Client: What surface of the head-tail adaptor protein does this nanobody cover?

Consultant: Mainly exposed strands, with nonpolar side chains and accessible backbone, bordered by charged loops. Every structure and binding effect here is a prediction, not an experimental finding.

Client: I number each chain sequentially, without an antibody scheme.

The target is: MSRPRLNRLLVLEEAVRVADGAGGHRLDWQAKGEVWAEVTAGSGSERAGEFVTLASVPFTIVVRAAPVGAARRPRPEQRFREGARIFRILAVAERDREGHYLSCFAREEVVA

The starting nanobody, our initial template, is: EVQLVESGGGLVQAGGSLRLSCVASGITSGFGIVAWYRQPPGNERDWVATILGDSTGYADSVKGRFTVSRDNAKNTLYLQMNSLEPEDTATYYCWDFNRDIWGQGTLVTVSS

The two are predicted to dock like this:
Amino acid sequence: MSRPRLNRLLVLEEAVRVADGAGGHRLDWQAKGEVWAEVTAGSGSERAGEFVTLASVPFTIVVRAAPVGAARRPRPEQRFREGARIFRILAVAERDREGHYLSCFAREEVVA
Amino acid sequence: EVQLVESGGGLVQAGGSLRLSCVASGITSGFGIVAWYRQPPGNERDWVATILGDSTGYADSVKGRFTVSRDNAKNTLYLQMNSLEPEDTATYYCWDFNRDIWGQGTLVTVSS
């Protein structure tokens, strides 16, 4: 595995469900900390040379793996924020056998 | 066209084990990033585990009890679930991240 270039600063956020007073709820996003990351747009469609247009752009976001249970260890259903850009984390895996890095498979949310 | 089909669900007593399968059809280049999700009755889908090649990731609630693996010759992914608890009751889905394709799900019920 090549060494990732952790050159982008992202904010890890976690949703908190808050009652909306009408029997439902809304999400309130709270910062959990800043992390340095490598952010790579993954078309996901490059297999067999085929490209497709997706509703949201997939990304692979690599961070140094914080210990299990640490506030800055990303989990699915959390998101990364870079200014106005939002990346919803959908799956995670250890990038390397030694557990030094975590790959976060995310999709960028497109604001209407 | 790519399809994912889960199987292996059923009723099991707490402390028991089950192995779920996810069979892919229409994939000639092998599996990419695949995740197992589960949806408990009346709740939203929760991430369970991820596999990409030899890389894996697990939700904290299942780590040490669940193991993902693959059999490339059969185009099949497995979720081995040990030490099952009633809170593991859910419909389990496999999901191809890059293609954004879900299987139909397989129901797992864990009785106390």

If it acquires p.Ile33Leu and p.Asn98Ala, which way does binding move?

Consultant: Downward, most likely. In CDR1, Leu33 rests on target Phe105 as isoleucine does. In CDR3, Ala98 keeps the backbone hydrogen bond to target Arg107 and adds contact with target Glu46. These contacts don't explain the decline.

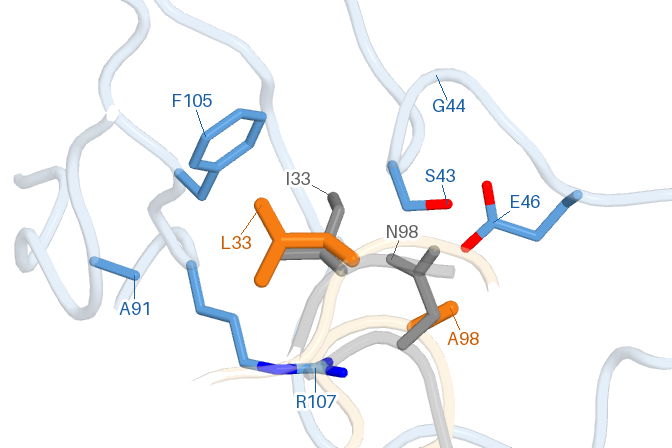
Edits p.Ile33Leu and p.Asn98Ala near target Phe105 and Arg107, with old side chains gray, new ones orange and target residues blue. Here and below, any dashes link polar atoms that lie close in one sampled model; some don't hold up in repeat predictions, and the text doesn't count them.

Client: What is the expected outcome of p.Thr50Tyr with p.Leu52Ala, in CDR2?

Consultant: Probably much weaker binding, with no reliable placement. The template's Thr50 nestles against target Ala91, Val92, Ala93 and Phe105 and hydrogen-bonds to the Val92 backbone, while its Leu52 also touches Phe105. Tyrosine may be too bulky, though either edit could be responsible.

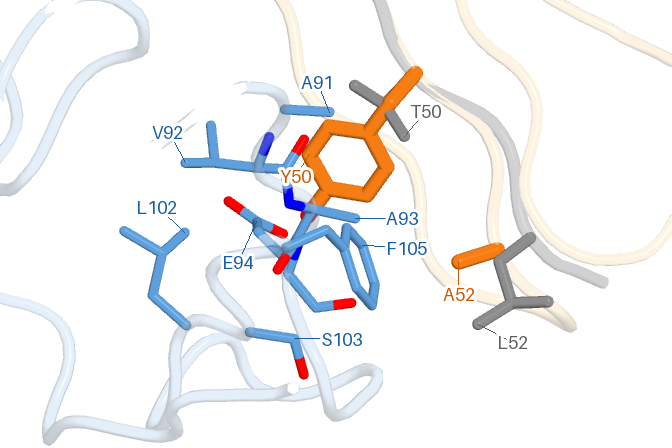
Edits p.Thr50Tyr and p.Leu52Ala, overlaid on the template's pose, near target Val92 and Phe105.

Client: Would p.Thr50Ala alone be a step backward?

Consultant: Yes, a large one in the predictions. Ala50 only grazes target Ala91 and Val92 and loses the hydrogen bond. CDR3 also loosens from target Arg107, although binder Arg99 gains a salt bridge to target Glu50. Threonine seems to supply both fit and a useful hydroxyl.

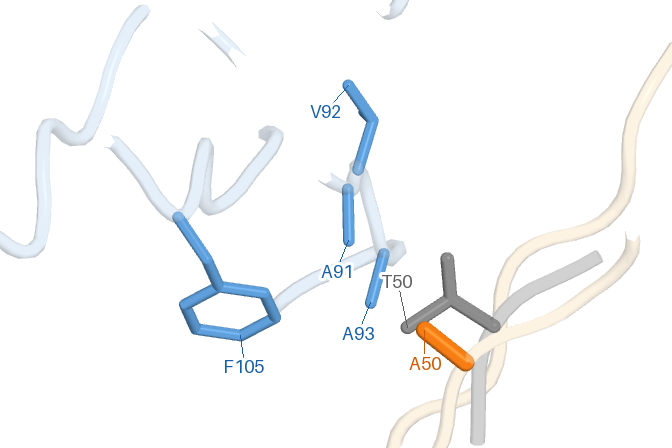
Edit p.Thr50Ala beside target Ala91, Val92, Ala93 and Phe105.

Client: Does the p.Thr56Asn variant bind more tightly than the template?

Consultant: No, it is predicted to bind far less tightly. This CDR2 position keeps its backbone hydrogen bond with target Glu94. Binder Phe97 slips off target Arg107, and that same salt bridge appears. Threonine's branched side chain may help hold the backbone extended for strand pairing.

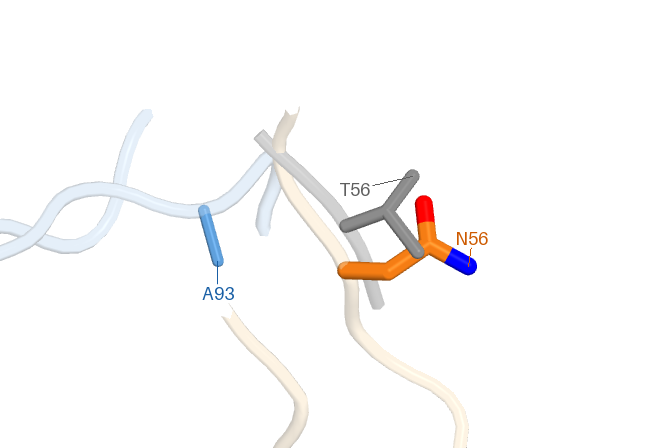
Edit p.Thr56Asn beside target Ala93.

Client: Suppose we add p.Gly57Ile and p.Asp100Asn. Where does binding go?

Consultant: Sharply downward, most likely, and the pose becomes uncertain. Binder Gly57, in CDR2, just brushes target Val92 and Ala93, while CDR3's Asp100 skims target Arg107. Crowding or the lost negative charge could each be the cause.

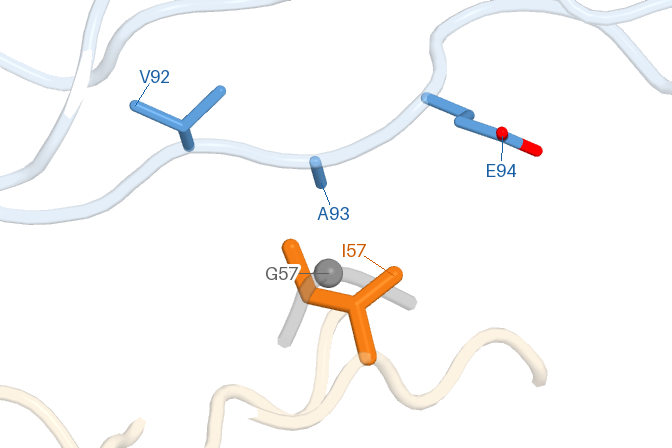
Edit p.Gly57Ile near target Val92, Ala93 and Glu94.

Client: What should I expect from p.Ser29Val, in CDR1?

Consultant: Probably unchanged binding. Serine has no lasting target contact, whereas Val29 touches target Arg47 and hydrogen-bonds to it through the binder's backbone. Binder Arg99 again pairs with target Glu50. Extra contacts need not help, and the template stays.

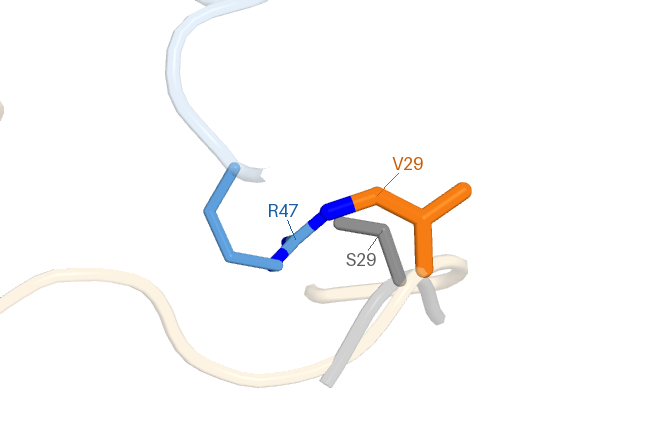
Edit p.Ser29Val beside target Arg47.

Client: Is p.Ile33Trp a setback?

Consultant: Yes, predicted binding worsens greatly, and no dependable pose emerges. Isoleucine sits against target Phe105, where tryptophan's double ring probably lacks room.

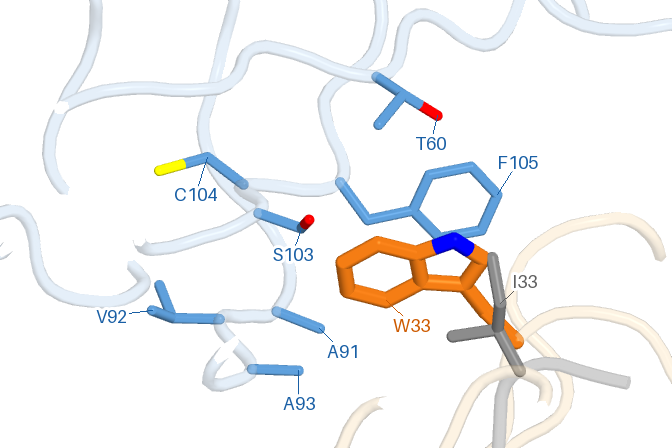
Edit p.Ile33Trp near target Thr60, Ala91 and Phe105.

Client: Do p.Ser55His and p.Phe97Gln together tighten binding?

Consultant: No, expect it to be much looser, with the placement unresolved. In CDR2, Ser55 hydrogen-bonds to the backbone of target Glu94. In CDR3, Phe97 lies against target Pro58, Leu90, Phe105, Ala106 and Arg107. Polar glutamine seems ill suited to that largely nonpolar patch, but the pair cannot apportion blame.

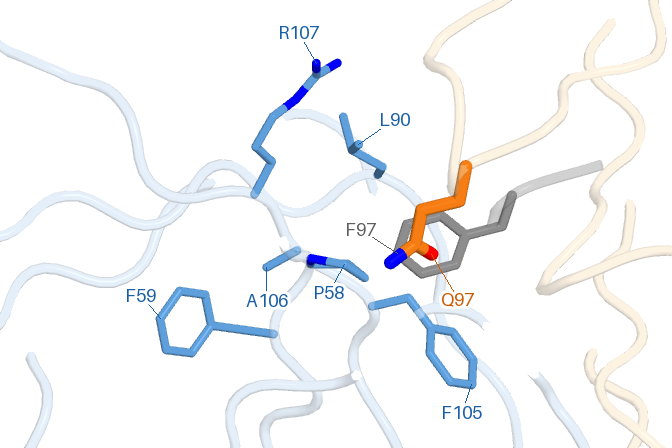
Edit p.Phe97Gln near target Pro58, Leu90, Phe105 and Arg107.

Client: With only p.Ser55Ile, which direction does binding take?

Consultant: Steeply downward, most likely, without a trustworthy pose. Isoleucine cannot make serine's hydrogen bond to target Glu94, and its branching next to the backbone may strain the CDR2 turn.

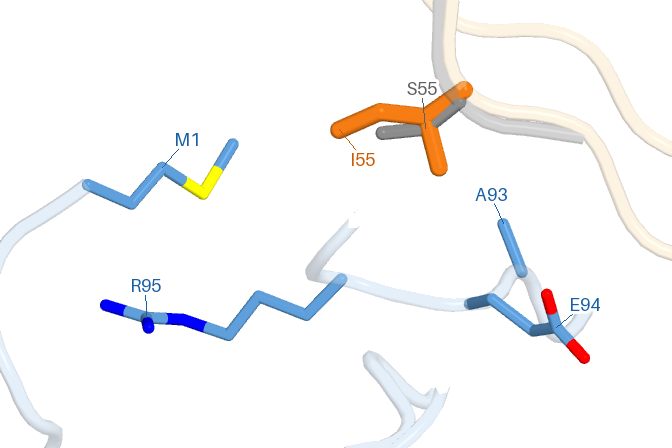
Edit p.Ser55Ile near target Ala93, Glu94 and Arg95.

Client: What is the outlook for p.Ser55Asn with p.Asn98Ser?

Consultant: Probably about the same binding, so the template stands. Asn55 leans on target Glu94 and hydrogen-bonds to the target Arg95 backbone instead. Ser98 trades target Arg107 for a hydrogen bond to target Ser43, which binder Phe97 now touches too. The new contacts may simply replace the old.

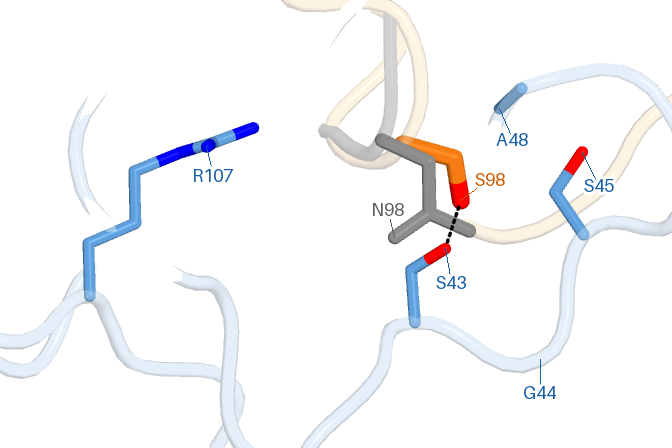
Edit p.Asn98Ser near target Ser43 and Arg107.

Client: Would p.Gly57Thr with p.Arg99His lose ground?

Consultant: Yes, a great deal by prediction, and the candidate has no settled pose. The template's Arg99, in CDR3, makes no consistent contact, so I suspect crowding at position 57, beside target Val92 and Ala93. Both candidates replacing that glycine carry a second edit, however.

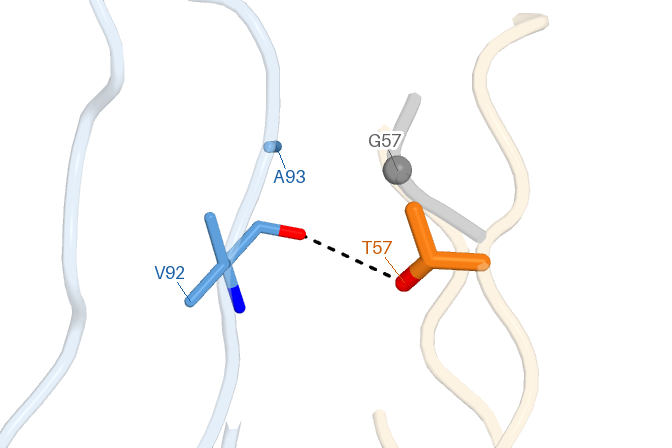
Edit p.Gly57Thr beside target Val92 and Ala93.

Client: Does a candidate with p.Ile33Thr and p.Ser55Leu bind more tightly?

Consultant: Yes, it is predicted to, and it becomes the template. The smaller Thr33 still meets target Phe105. Leu55 gives up the hydrogen bond to target Glu94 and settles against target Arg95 and Asp96, while CDR3 loses some contact with target Arg107. Leucine branches farther out than isoleucine, which may suit the turn, but neither edit can take sole credit.

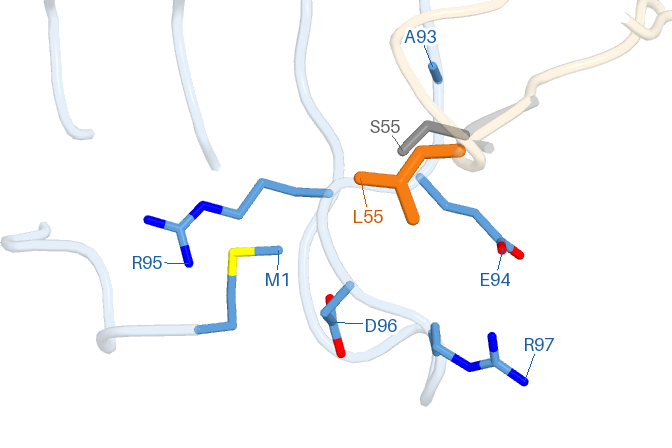
Edit p.Ser55Leu near target Glu94, Arg95, Asp96 and Arg97.

Client: If this template takes p.Ser29His and p.Leu55Thr, how does binding shift?

Consultant: Far downward, most likely. His29 hardly reaches target Arg47. Thr55 regains the hydrogen bond to target Glu94 but loses leucine's packing, and binder Asn98 bonds to target Ser43. Threonine branches near the backbone like isoleucine, a possible shared problem, though histidine may contribute.

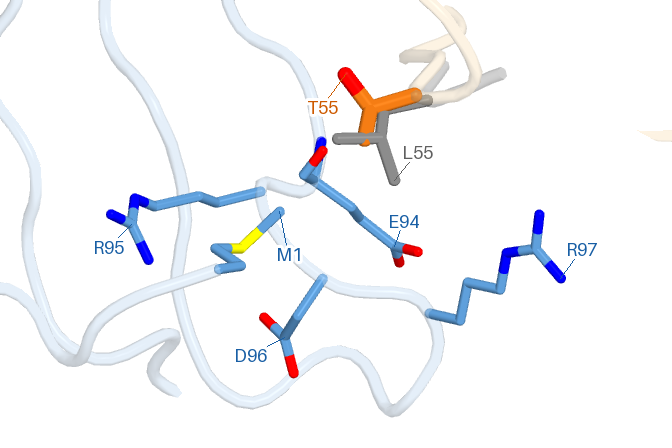
Edit p.Leu55Thr near target Glu94, Arg95 and Asp96.

Client: What outcome is expected for p.Phe97Asp?

Consultant: Probably greatly diminished binding, with no convincing pose. The binder's ring covers target Pro58, Phe105 and Ala106. A short, charged side chain presumably serves that patch poorly, even with target Arg107 nearby.

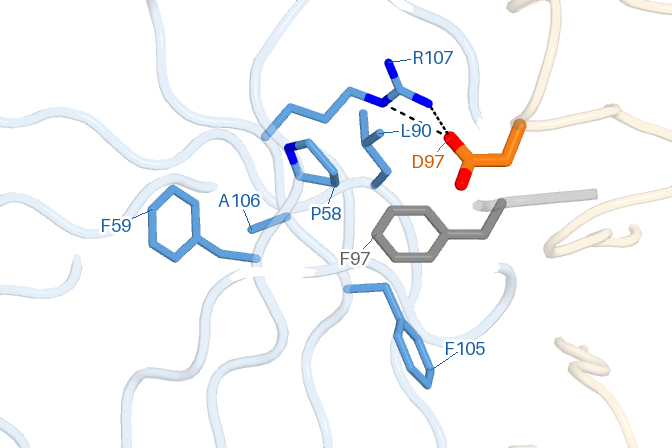
Edit p.Phe97Asp near target Pro58, Phe105, Ala106 and Arg107.

Client: Is p.Leu52Ser a step back?

Consultant: No, a predicted step forward, and it joins the template. Serine still touches target Phe105, and binder Leu55 now also reaches target Arg97. Less bulk may let CDR2 settle closer.

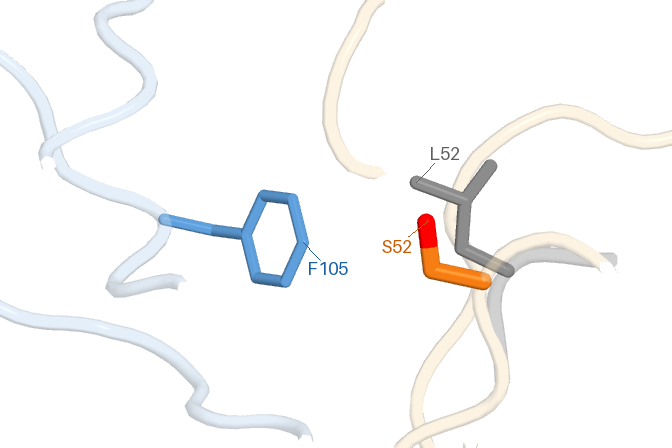
Edit p.Leu52Ser beside target Phe105.

Client: Does p.Phe31Leu give tighter binding?

Consultant: No, the modelled binding is about as tight, and the edit is not kept. Neither side chain at this CDR1 position engages the target steadily.

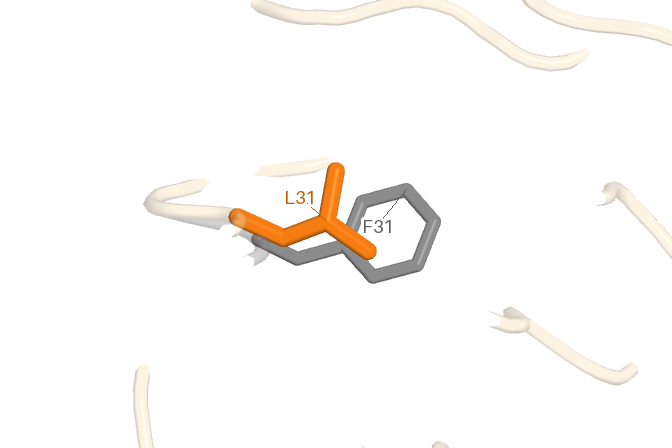
Edit p.Phe31Leu, with no target residue close enough to draw.

Client: Which design is best overall?

Consultant: The one carrying p.Ile33Thr, p.Leu52Ser and p.Ser55Leu. It is predicted to bind far better than the start, with a confidently modelled interface.

Its sequence is: EVQLVESGGGLVQAGGSLRLSCVASGITSGFGTVAWYRQPPGNERDWVATISGDLTGYADSVKGRFTVSRDNAKNTLYLQMNSLEPEDTATYYCWDFNRDIWGQGTLVTVSS

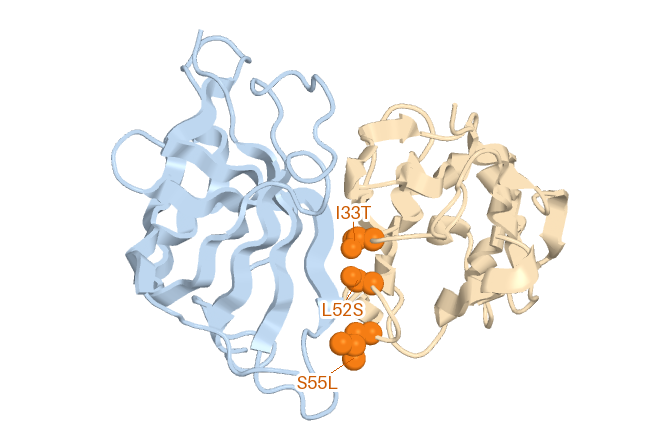
The whole final complex, with the target pale blue, the binder pale orange and side chains that differ from the start as orange spheres.

Client: So what does this target want from a binder?

Consultant: The predictions favor Thr50 and Thr56 along the target strand from Ala91 to Glu94, and an aromatic ring at binder position 97 over target Pro58, Phe105 and Ala106. Around target Phe105 they favor compact side chains: Ser52 and, less certainly, Thr33. Leu55 appears to suit the target loop from Arg95 to Arg97, where binder Asp54 adds a salt bridge. Binder Tyr37, Trp47 and Trp95 contact the target's Leu90 to Val92 stretch, though no candidate tests them.

They disfavor tryptophan at binder position 33, alanine at 50, isoleucine at 55, asparagine at 56 and aspartate at 97. On evidence from paired edits only, they also caution against bulk at 50 or 57, threonine at 55 and glutamine at 97.